Researcher: The target is a probable chorismate pyruvate-lyase from Psychromonas: MFNQLLNIAASTQWQANISTQHCTQQVLSWLLDDSSLTNKLEGQCQEFNVQVKQQLNTNSTESTLSPYFPYPEKVLVREVLLYCDGVAHVFAQTEIPYSTLSDAQEKLANLGSESLGRVLFKNATLQRSKIEIAEFNIGSEIHAFSESLQQTCQHSLWARRSVFYIENKPLLVSEVFLPASGIYK

The starting nanobody is: QLQLQESGPGLVKPSETLSLTCTVSGGSVSDKNAINGWIRQPPGKGLEWIGHIYHSGETIYNPSLENRVTISVDTSKNQFSLKLSSVTAADTAVYYCAYVVLVPDGNNWEAVWYRGQGTLVTVSS

In silico complex, binder last:
């Protein structure tokens, strides 16, 4: 029952400065890895694929990009699941303002089931904000979503996000590590 | 130190064109990592984005104003400007120029906002 966009962009849970007293080295190595998560997962499993959950336009009244664009813009939202050996490891949500989309539209039209992260990291001049971290507690919508994927756990779910800049135009990528992810092992 | 200064008439008659200029010092209107923009605050209301212009010359405007707005850059004077045509009393506001620049922050980039002190424009007969 998750045909609607998942609300993970709420700013109240995101922090740029994470305390190491709450994180093991295993967790930090996943959260703060500034390389392509897609490539990392491909290197850790035999079969990797991307499932597009949804891609739709929204008339957002507020955007997590509002410090850069203080007017809520129309955005394209793309939600995907990154599968490793038939099991979803990461839920990714990308918010792409239409002003950014005008330069990326041909690439997005041709993405199909390809990871946007892989496309972004091919750009040698990629600019990226500091990684922000969040925990989603039991009872959150994304935690319930993981149960709908038959992944039950008794712990919170780690997430990270960054703003990426394509020719100085922003987009937001958010990634939630589902219970099957190696971050929890 | 980067500074922004708005200039232009404080009183504009209805149906005429509001014209403002922003002078940038300590930075460049043509910086590839910068965006030049305008916002306003009508009396008793919140901030309203008007539009901005990228280094490429591409402009993005608030859809509610786009029929009446032009933003342009004069690189020789290090200025950018706003023209808002066919004004009414509803266009009375404090107008601010804004400058957003991507700056390095370690191995990352961060958007930093600068805003002028603002100038009141009253639309009145």
């Amino acid at each position: 029952m998750f045909n609607q966009l998942l609300n993970i962009a709420a700013s109240t849970q995101w922090q740029a400065n994470i305390s190491t007293q709450h994180c093991t080295q295993q967790v930090l190595s996943w959260l703060l890895d500034d390389s392509s998560l897609t490539n990392k997962l491909e290197g850790q499993c035999q079969e990797f694929n991307v499932q597009v959950k949804q891609q739709l336009n929204t008339n957002s009244t507020e955007s997590t990009l509002s410090p850069y664009f203080p007017y809520p813009e129309k955005v394209l939202v793309r939600e995907v699941l990154l599968y490793c050996d038939g099991v979803a490891h990461v839920f990714a949500q990308t918010e792409i303002p239409y002003s950014t989309l005008s330069d990326a539209q041909e690439k997005l039209a041709n993405l199909g089931s390809e990871s946007l992260g892989r496309v972004l990291f091919k750009n040698a001049t990629l600019q990226r904000s500091k990684i922000e971290i969040a925990e989603f507690n039991i009872g959150s919508e994304i935690h319930a979503f993981s149960e709908s994927l038959q992944q039950t756990c008794q712990h919170s779910l780690w997430a990270r996000r960054s703003v990426f800049y394509i020719e100085n135009k922003p987009l937001l990528v958010s990634e939630v590590f589902l219970p099957a992810s190696g971050i929890y092992k | 130190q980067l500074q922004l200064q708005e200039s232009g008439p404080g009183l504009v008659k209805p149906s005429e064109t509001l014209s403002l200029t922003c002078t940038v010092s300590g930075g460049s209107v043509s910086d590839k990592n910068a965006i030049n923009g305008w916002i306003r605050q009508p009396p008793g209301k919140g901030l309203e984005w008007i539009g901005h212009i990228y280094h490429s010359g591409e402009t993005i405007y608030n859809p509610s104003l786009e029929n009446r707005v032009t933003i342009s850059v004069d690189t020789s004077k290090n200025q950018f400007s706003l023209k808002l045509s066919s004004v009414t009393a509803a266009d009375t506001a404090v107008y601010y120029c804004a400058y957003v620049v991507l700056v390095p922050d370690g191995n990352n980039w961060e958007a930093v906002w600068y805003r002028g002190q603002g100038t009141l424009v009253t639309v009145s007969s």

Which site are we considering?

Modeller: A surface of loops and adjoining helices and strands. All structures and outcomes here are computed, with no binding measured. Numbering runs sequentially along each chain, without an antibody scheme.

Researcher: Should I prioritize asparagine 108 to tryptophan with tryptophan 109 to aspartate, in the binder's CDR3?

Modeller: The starting design has no reliable placement, so its contacts are unknown. Deprioritize this variant; predicted binding falls. It cannot be placed either, leaving the loss unexplained.

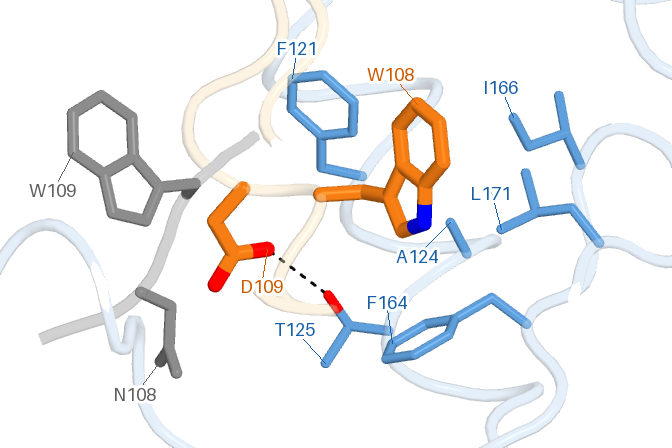
Asparagine 108 to tryptophan and tryptophan 109 to aspartate near target Phe121 and Phe164, with old side chains gray, new ones orange and target residues blue. Dashes in these pictures mark polar contacts in a single prediction; the text goes by what most predictions agree on, which may be fewer bonds.

Researcher: Does leucine 102 to isoleucine with tryptophan 109 to arginine improve recognition?

Modeller: Neither CDR3 residue has known partners. No, predicted recognition worsens. The binding geometry stays uncertain, so contacts offer no explanation.

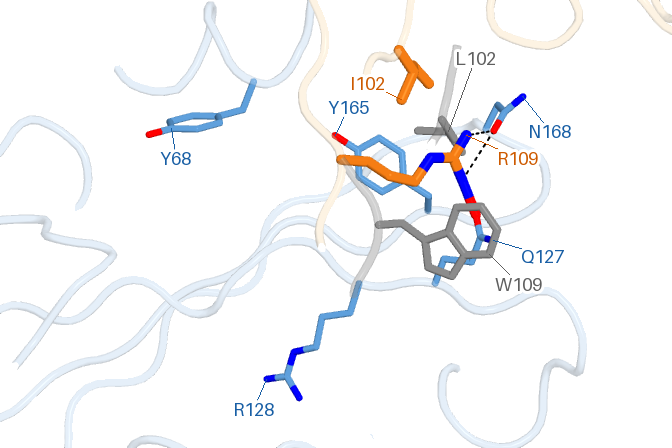
Leucine 102 to isoleucine and tryptophan 109 to arginine, with target Gln127, Arg128 and Tyr165.

Researcher: Characterise tyrosine 54 to aspartate and isoleucine 60 to tyrosine in CDR2, with leucine 102 to isoleucine.

Modeller: Their original contacts are also unknown. Unfavourable: modelled binding suffers. No dependable arrangement emerges to show which substitution is responsible.

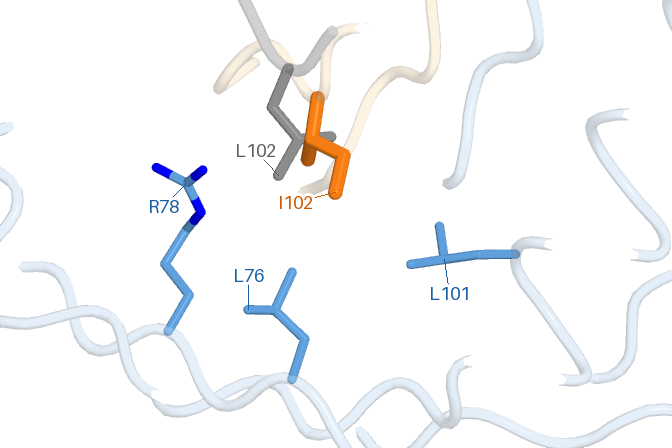
Leucine 102 to isoleucine, with target Leu76, Arg78 and Leu101.

Researcher: Do isoleucine 35 to leucine in CDR1 and glutamate 58 to methionine in CDR2 make a better binder?

Modeller: Again, I cannot assign the old contacts. No, a worse one is predicted, still without a clear placement. The starting design remains the running best.

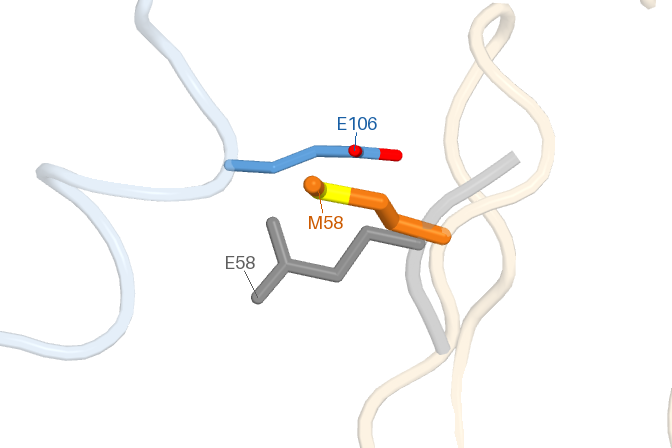
Glutamate 58 to methionine, with target Glu106.

Researcher: Should I prioritize isoleucine 60 to histidine with tryptophan 109 to tyrosine?

Modeller: Neither old residue has a defined partner. Yes, prioritize it; predicted binding rises, making this the running best. The nanobody now settles into place: His60 lies against target Ser99 and Ser102, while Tyr109 meets target Gln127 and forms a backbone-to-backbone hydrogen bond with Arg128. Histidine plausibly suits those polar serines better than isoleucine, though this pair alone cannot apportion credit.

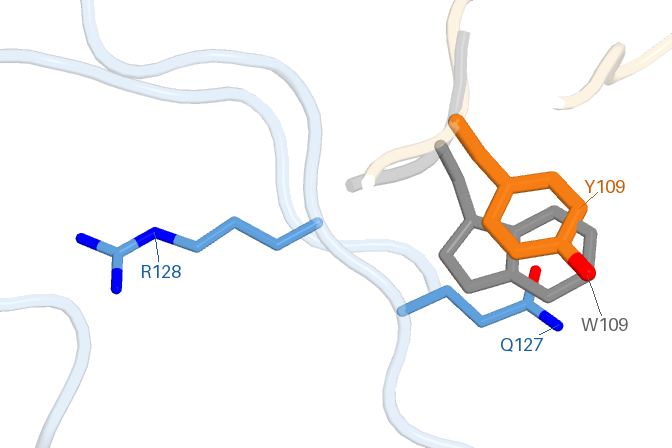
Tryptophan 109 to tyrosine, with target Gln127 and Arg128.

Researcher: Do tyrosine 54 to tryptophan and leucine 102 to tryptophan improve recognition?

Modeller: Tyr54 rests against target Lys169, and Leu102 against target Tyr165 and Asn168. No, predicted recognition worsens sharply. The placement becomes unreliable, perhaps because one or both large rings cannot fit beside that target loop.

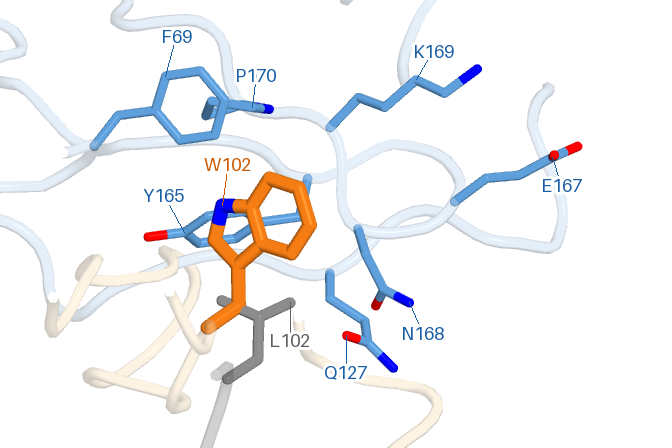
Leucine 102 to tryptophan, with target Tyr165, Asn168 and Lys169.

Researcher: Characterise histidine 55 to tyrosine in CDR2 with asparagine 108 to alanine.

Modeller: His55 has no consistent partner, whereas Asn108 touches target Ser129 and Lys130. Strongly unfavourable: computed binding suffers greatly. The complex is no longer well defined. Alanine may be too short to maintain the CDR3 contact, but the new tyrosine could also contribute.

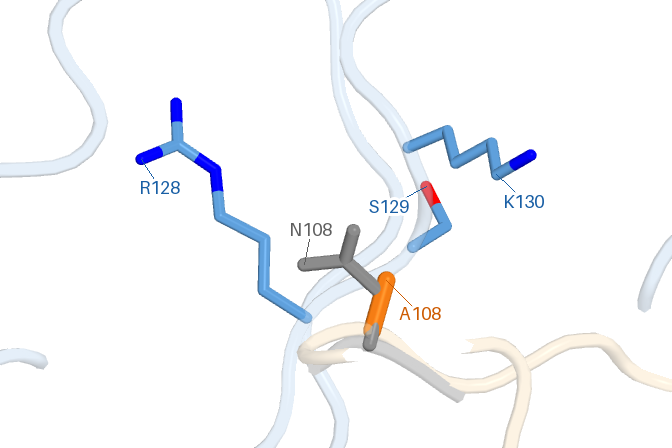
Asparagine 108 to alanine, with target Arg128, Ser129 and Lys130.

Researcher: Does tyrosine 109 to tryptophan, on its own, make a better binder?

Modeller: Tyr109 contacts target Gln127 and the Arg128 backbone. No, a worse one is predicted, so tyrosine stays. Tryptophan keeps both contacts, and His60 gains a hydrogen bond to target Ser102. Binder Glu58 approaches target Asp103, so charge repulsion might contribute. This variant differs from the start only by His60, suggesting that histidine suffices for a defined placement.

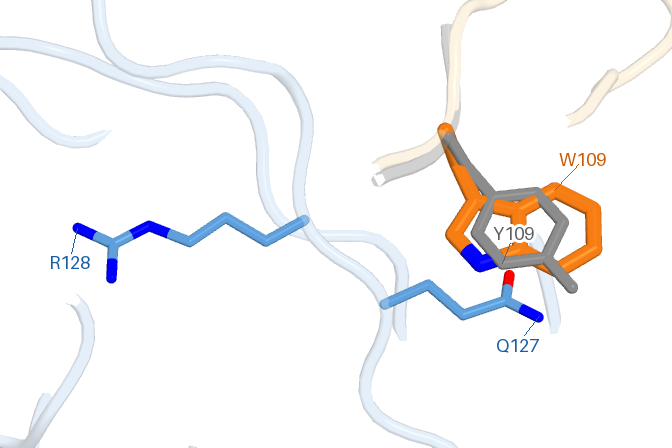
Tyrosine 109 to tryptophan, with target Gln127 and Arg128.

Researcher: Should I prioritize tyrosine 61 to tryptophan in CDR2?

Modeller: Tyr61 only grazes target Tyr98. Yes; predicted binding rises, and Trp61 joins the running best. It too merely brushes Tyr98. Elsewhere, binder Tyr54 gains contact with target Asn168, while Glu58 nears the like-charged target Asp103. The benefit may be indirect; these contacts do not clearly explain it.

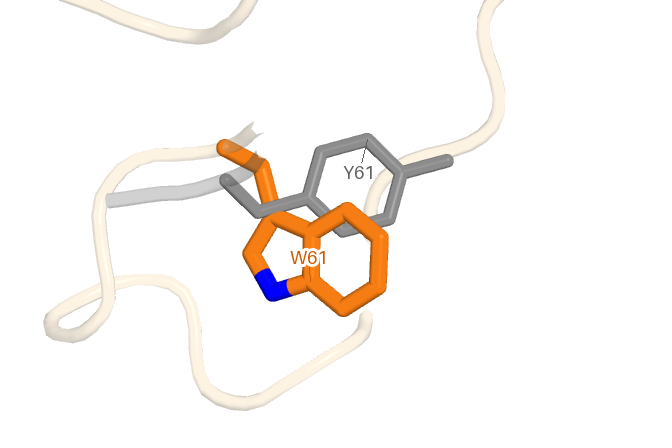
Tyrosine 61 to tryptophan, with no target residue near enough to draw.

Researcher: Does glutamate 110 to tyrosine in CDR3 improve recognition?

Modeller: Glu110 sits against target Ser129 and hydrogen-bonds to the Lys130 backbone. No, predicted recognition is far worse, and the nanobody loses its clear placement. A bulky, neutral ring probably cannot reproduce the carboxylate's hydrogen bond.

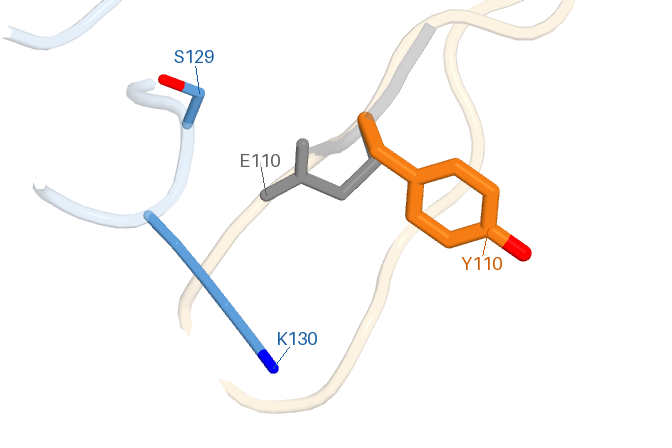
Glutamate 110 to tyrosine, with target Ser129 and Lys130.

Researcher: Characterise isoleucine 35 to serine, asparagine 108 to tyrosine and tyrosine 109 to tryptophan together.

Modeller: Ile35 touches target Tyr71 and bonds to it through the binder backbone. Asn108 hydrogen-bonds to the target's Arg128 backbone and meets Ser129 and Lys130; Tyr109 contacts target Gln127 and Arg128. Favourable: modelled binding improves, and all three enter the running best.

Ser35 hydrogen-bonds to target Tyr71, Tyr108 lies along target Arg128 to Lys130, and Trp109 preserves its predecessor's contacts. Binder Leu47 and Trp113 gain target Pro72 and Phe69 respectively, while binder His52 loses Phe69 and Ala98 largely releases Tyr71. The serine hydroxyl or the broader ring at 108 may be responsible, since tryptophan at 109 was unfavourable alone.

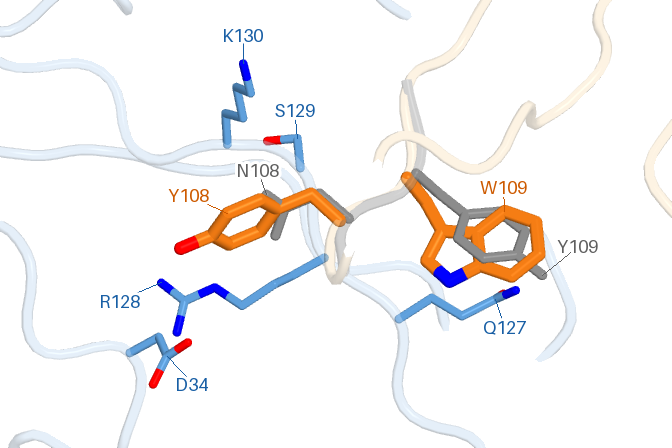
Asparagine 108 to tyrosine and tyrosine 109 to tryptophan, with target Asp34 and Gln127 to Lys130.

Researcher: Do tyrosine 54 to phenylalanine and tryptophan 109 to proline make a better binder?

Modeller: Tyr54 meets target Asn168 and Lys169; Trp109 touches target Gln127 and bonds to the Arg128 backbone. No, a much worse one is predicted. The nanobody shifts, Phe54 keeps only Lys169, and Pro109 rests against target Arg128 and Tyr165 without the bond. Framework contacts are lost too. Proline lacks a backbone amide hydrogen, a plausible cause, although the missing hydroxyl at 54 may matter.

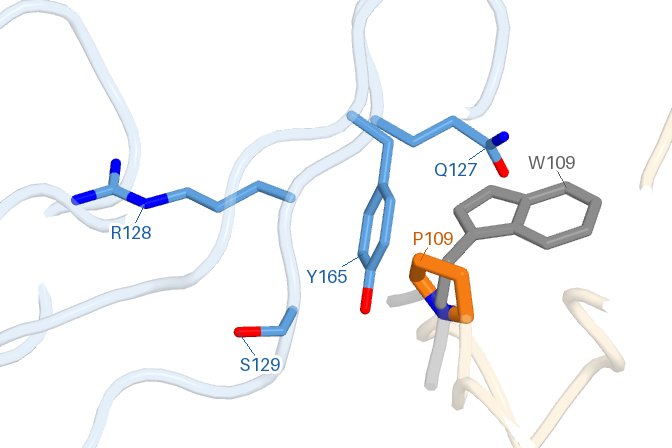
Tryptophan 109 to proline, with target Gln127, Arg128 and Tyr165.

Researcher: Should I prioritize asparagine 36 to arginine with glycine 37 to serine, in CDR1?

Modeller: Asn36 skims target Tyr71, to which the Gly37 backbone hydrogen-bonds. No, deprioritize it; expected binding falls steeply. Arg36 finds no lasting partner, and Ser37 scarcely reaches Tyr71. Binder Ser35 loses its hydrogen bond, and framework Ile39 and Trp49 lose target Pro72. Added bulk may disturb the close fit here.

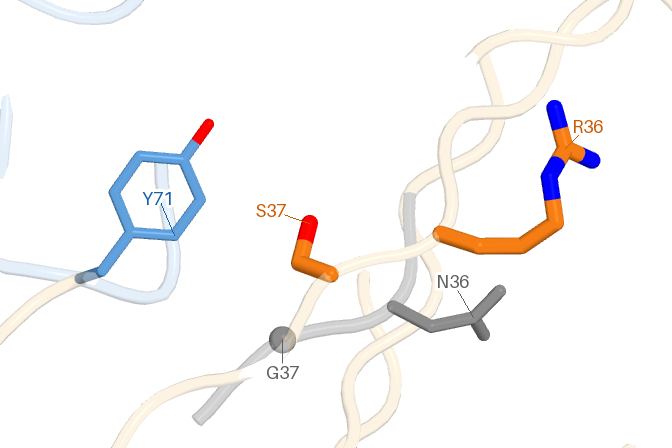
Asparagine 36 to arginine and glycine 37 to serine, with target Tyr71.

Researcher: Do lysine 32 to glutamine and serine 35 to tyrosine in CDR1, plus tyrosine 54 to leucine, improve recognition?

Modeller: The Lys32 backbone bonds to target Asn168, Ser35 bonds to target Tyr71, and Tyr54 touches target Asn168 and Lys169. No, predicted recognition worsens. Gln32 keeps the backbone bond, Tyr35 contacts Tyr71 and Asn168 without a hydrogen bond, and Leu54 meets target Glu167 and Lys169. Binder Glu58 loses its salt bridge to Lys169. The lost polar interactions may outweigh the added packing.

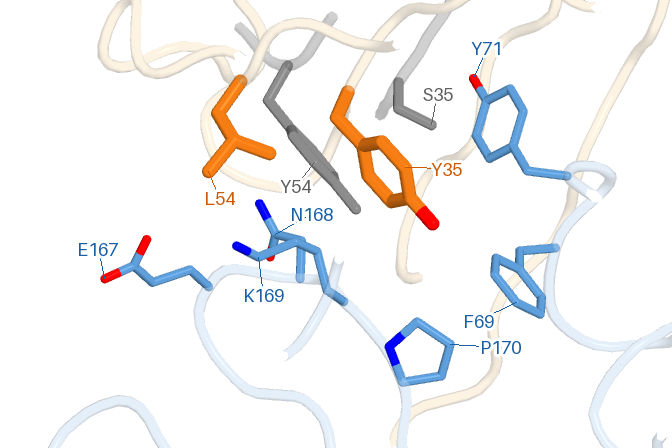
Serine 35 to tyrosine and tyrosine 54 to leucine, with target Tyr71, Glu167, Asn168 and Lys169.

Researcher: Characterise tryptophan 61 to tyrosine with tryptophan 113 to valine, the latter in CDR3.

Modeller: Trp61 brushes target Tyr98. Trp113 hydrogen-bonds to the target backbone at Ser66 and Pro67 and covers Tyr68 to Pro70. Neutral: predicted binding is about the same, and the running best stands. Tyr61 still grazes Tyr98, while Val113 retains only Pro70. Binder Trp109 gains target Tyr165, but other contacts disappear, so this tolerance is not readily explained.

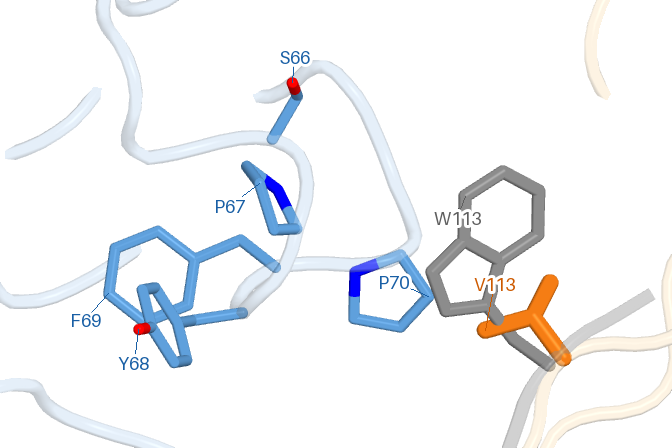
Tryptophan 113 to valine, with target Ser66 to Pro70.

Researcher: Do tyrosine 54 to histidine, alanine 98 to glycine and tyrosine 108 to tryptophan make a better binder?

Modeller: Tyr54 contacts target Asn168 and Lys169, Ala98 in CDR3 lightly touches target Pro70 and Tyr71, and Tyr108 spans target Arg128 to Lys130. No, a far worse one is predicted. His54 keeps Lys169 and bonds to the target's Glu167 backbone, Gly98 grazes Tyr71, and Trp108 adds target Asp34 and Ile131. However, binder Asp105 loses its salt bridge to Lys130, and Ser35 and Trp113 lose hydrogen bonds to target Tyr71 and Ser66. Those losses may dominate, though no single substitution can be blamed.

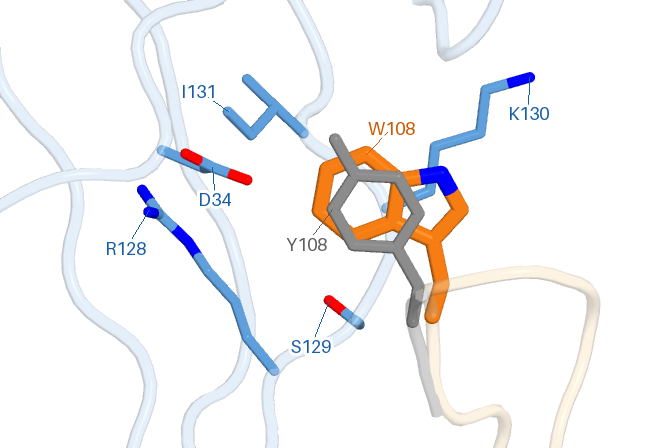
Tyrosine 108 to tryptophan, with target Asp34 and Arg128 to Ile131.

Researcher: Which design is best overall?

Modeller: The one with Ser35, His60, Trp61 and Tyr108, and the original tryptophan at 109, which is predicted to bind far better than the start: QLQLQESGPGLVKPSETLSLTCTVSGGSVSDKNASNGWIRQPPGKGLEWIGHIYHSGETHWNPSLENRVTISVDTSKNQFSLKLSSVTAADTAVYYCAYVVLVPDGNYWEAVWYRGQGTLVTVSS

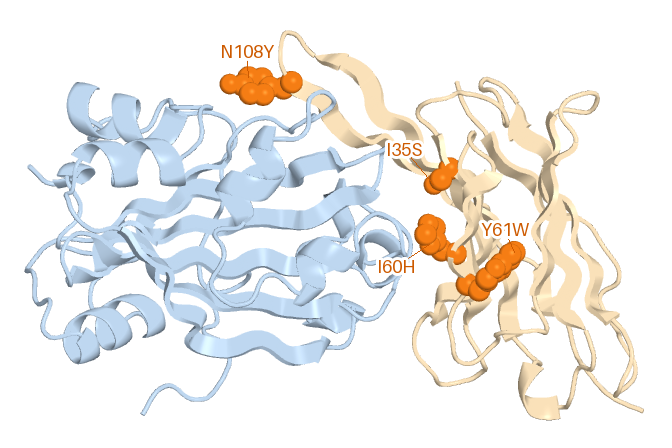
The final complex, with the target pale blue, the binder pale orange and side chains differing from the start as orange spheres.

Researcher: What does this target want from a binder?

Modeller: The predictions favour small binder residues, Ser35 and Gly37, hydrogen-bonding to target Tyr71, with hydrophobic framework residues around Pro72. In CDR2 they favour polar His60 beside the target serines, tryptophan at 61, and Tyr54 and acidic Glu58 against target Lys169.

In CDR3 they favour Leu102 beside target Tyr165, Tyr108 along target Arg128 to Lys130, and keeping acidic Asp105 and Glu110. Position 109 suits an aromatic residue whose backbone bonds to target Arg128, with tyrosine ahead in the direct comparison. Binder Trp113 appears replaceable despite its broad contact.

They disfavour tyrosine at 110 and, on evidence from combined substitutions only, proline at 109, extra bulk at 36, 37 or 102, and replacing Tyr54. Extra packing that comes at the expense of the salt bridges to target Lys130 or Lys169 is not expected to pay.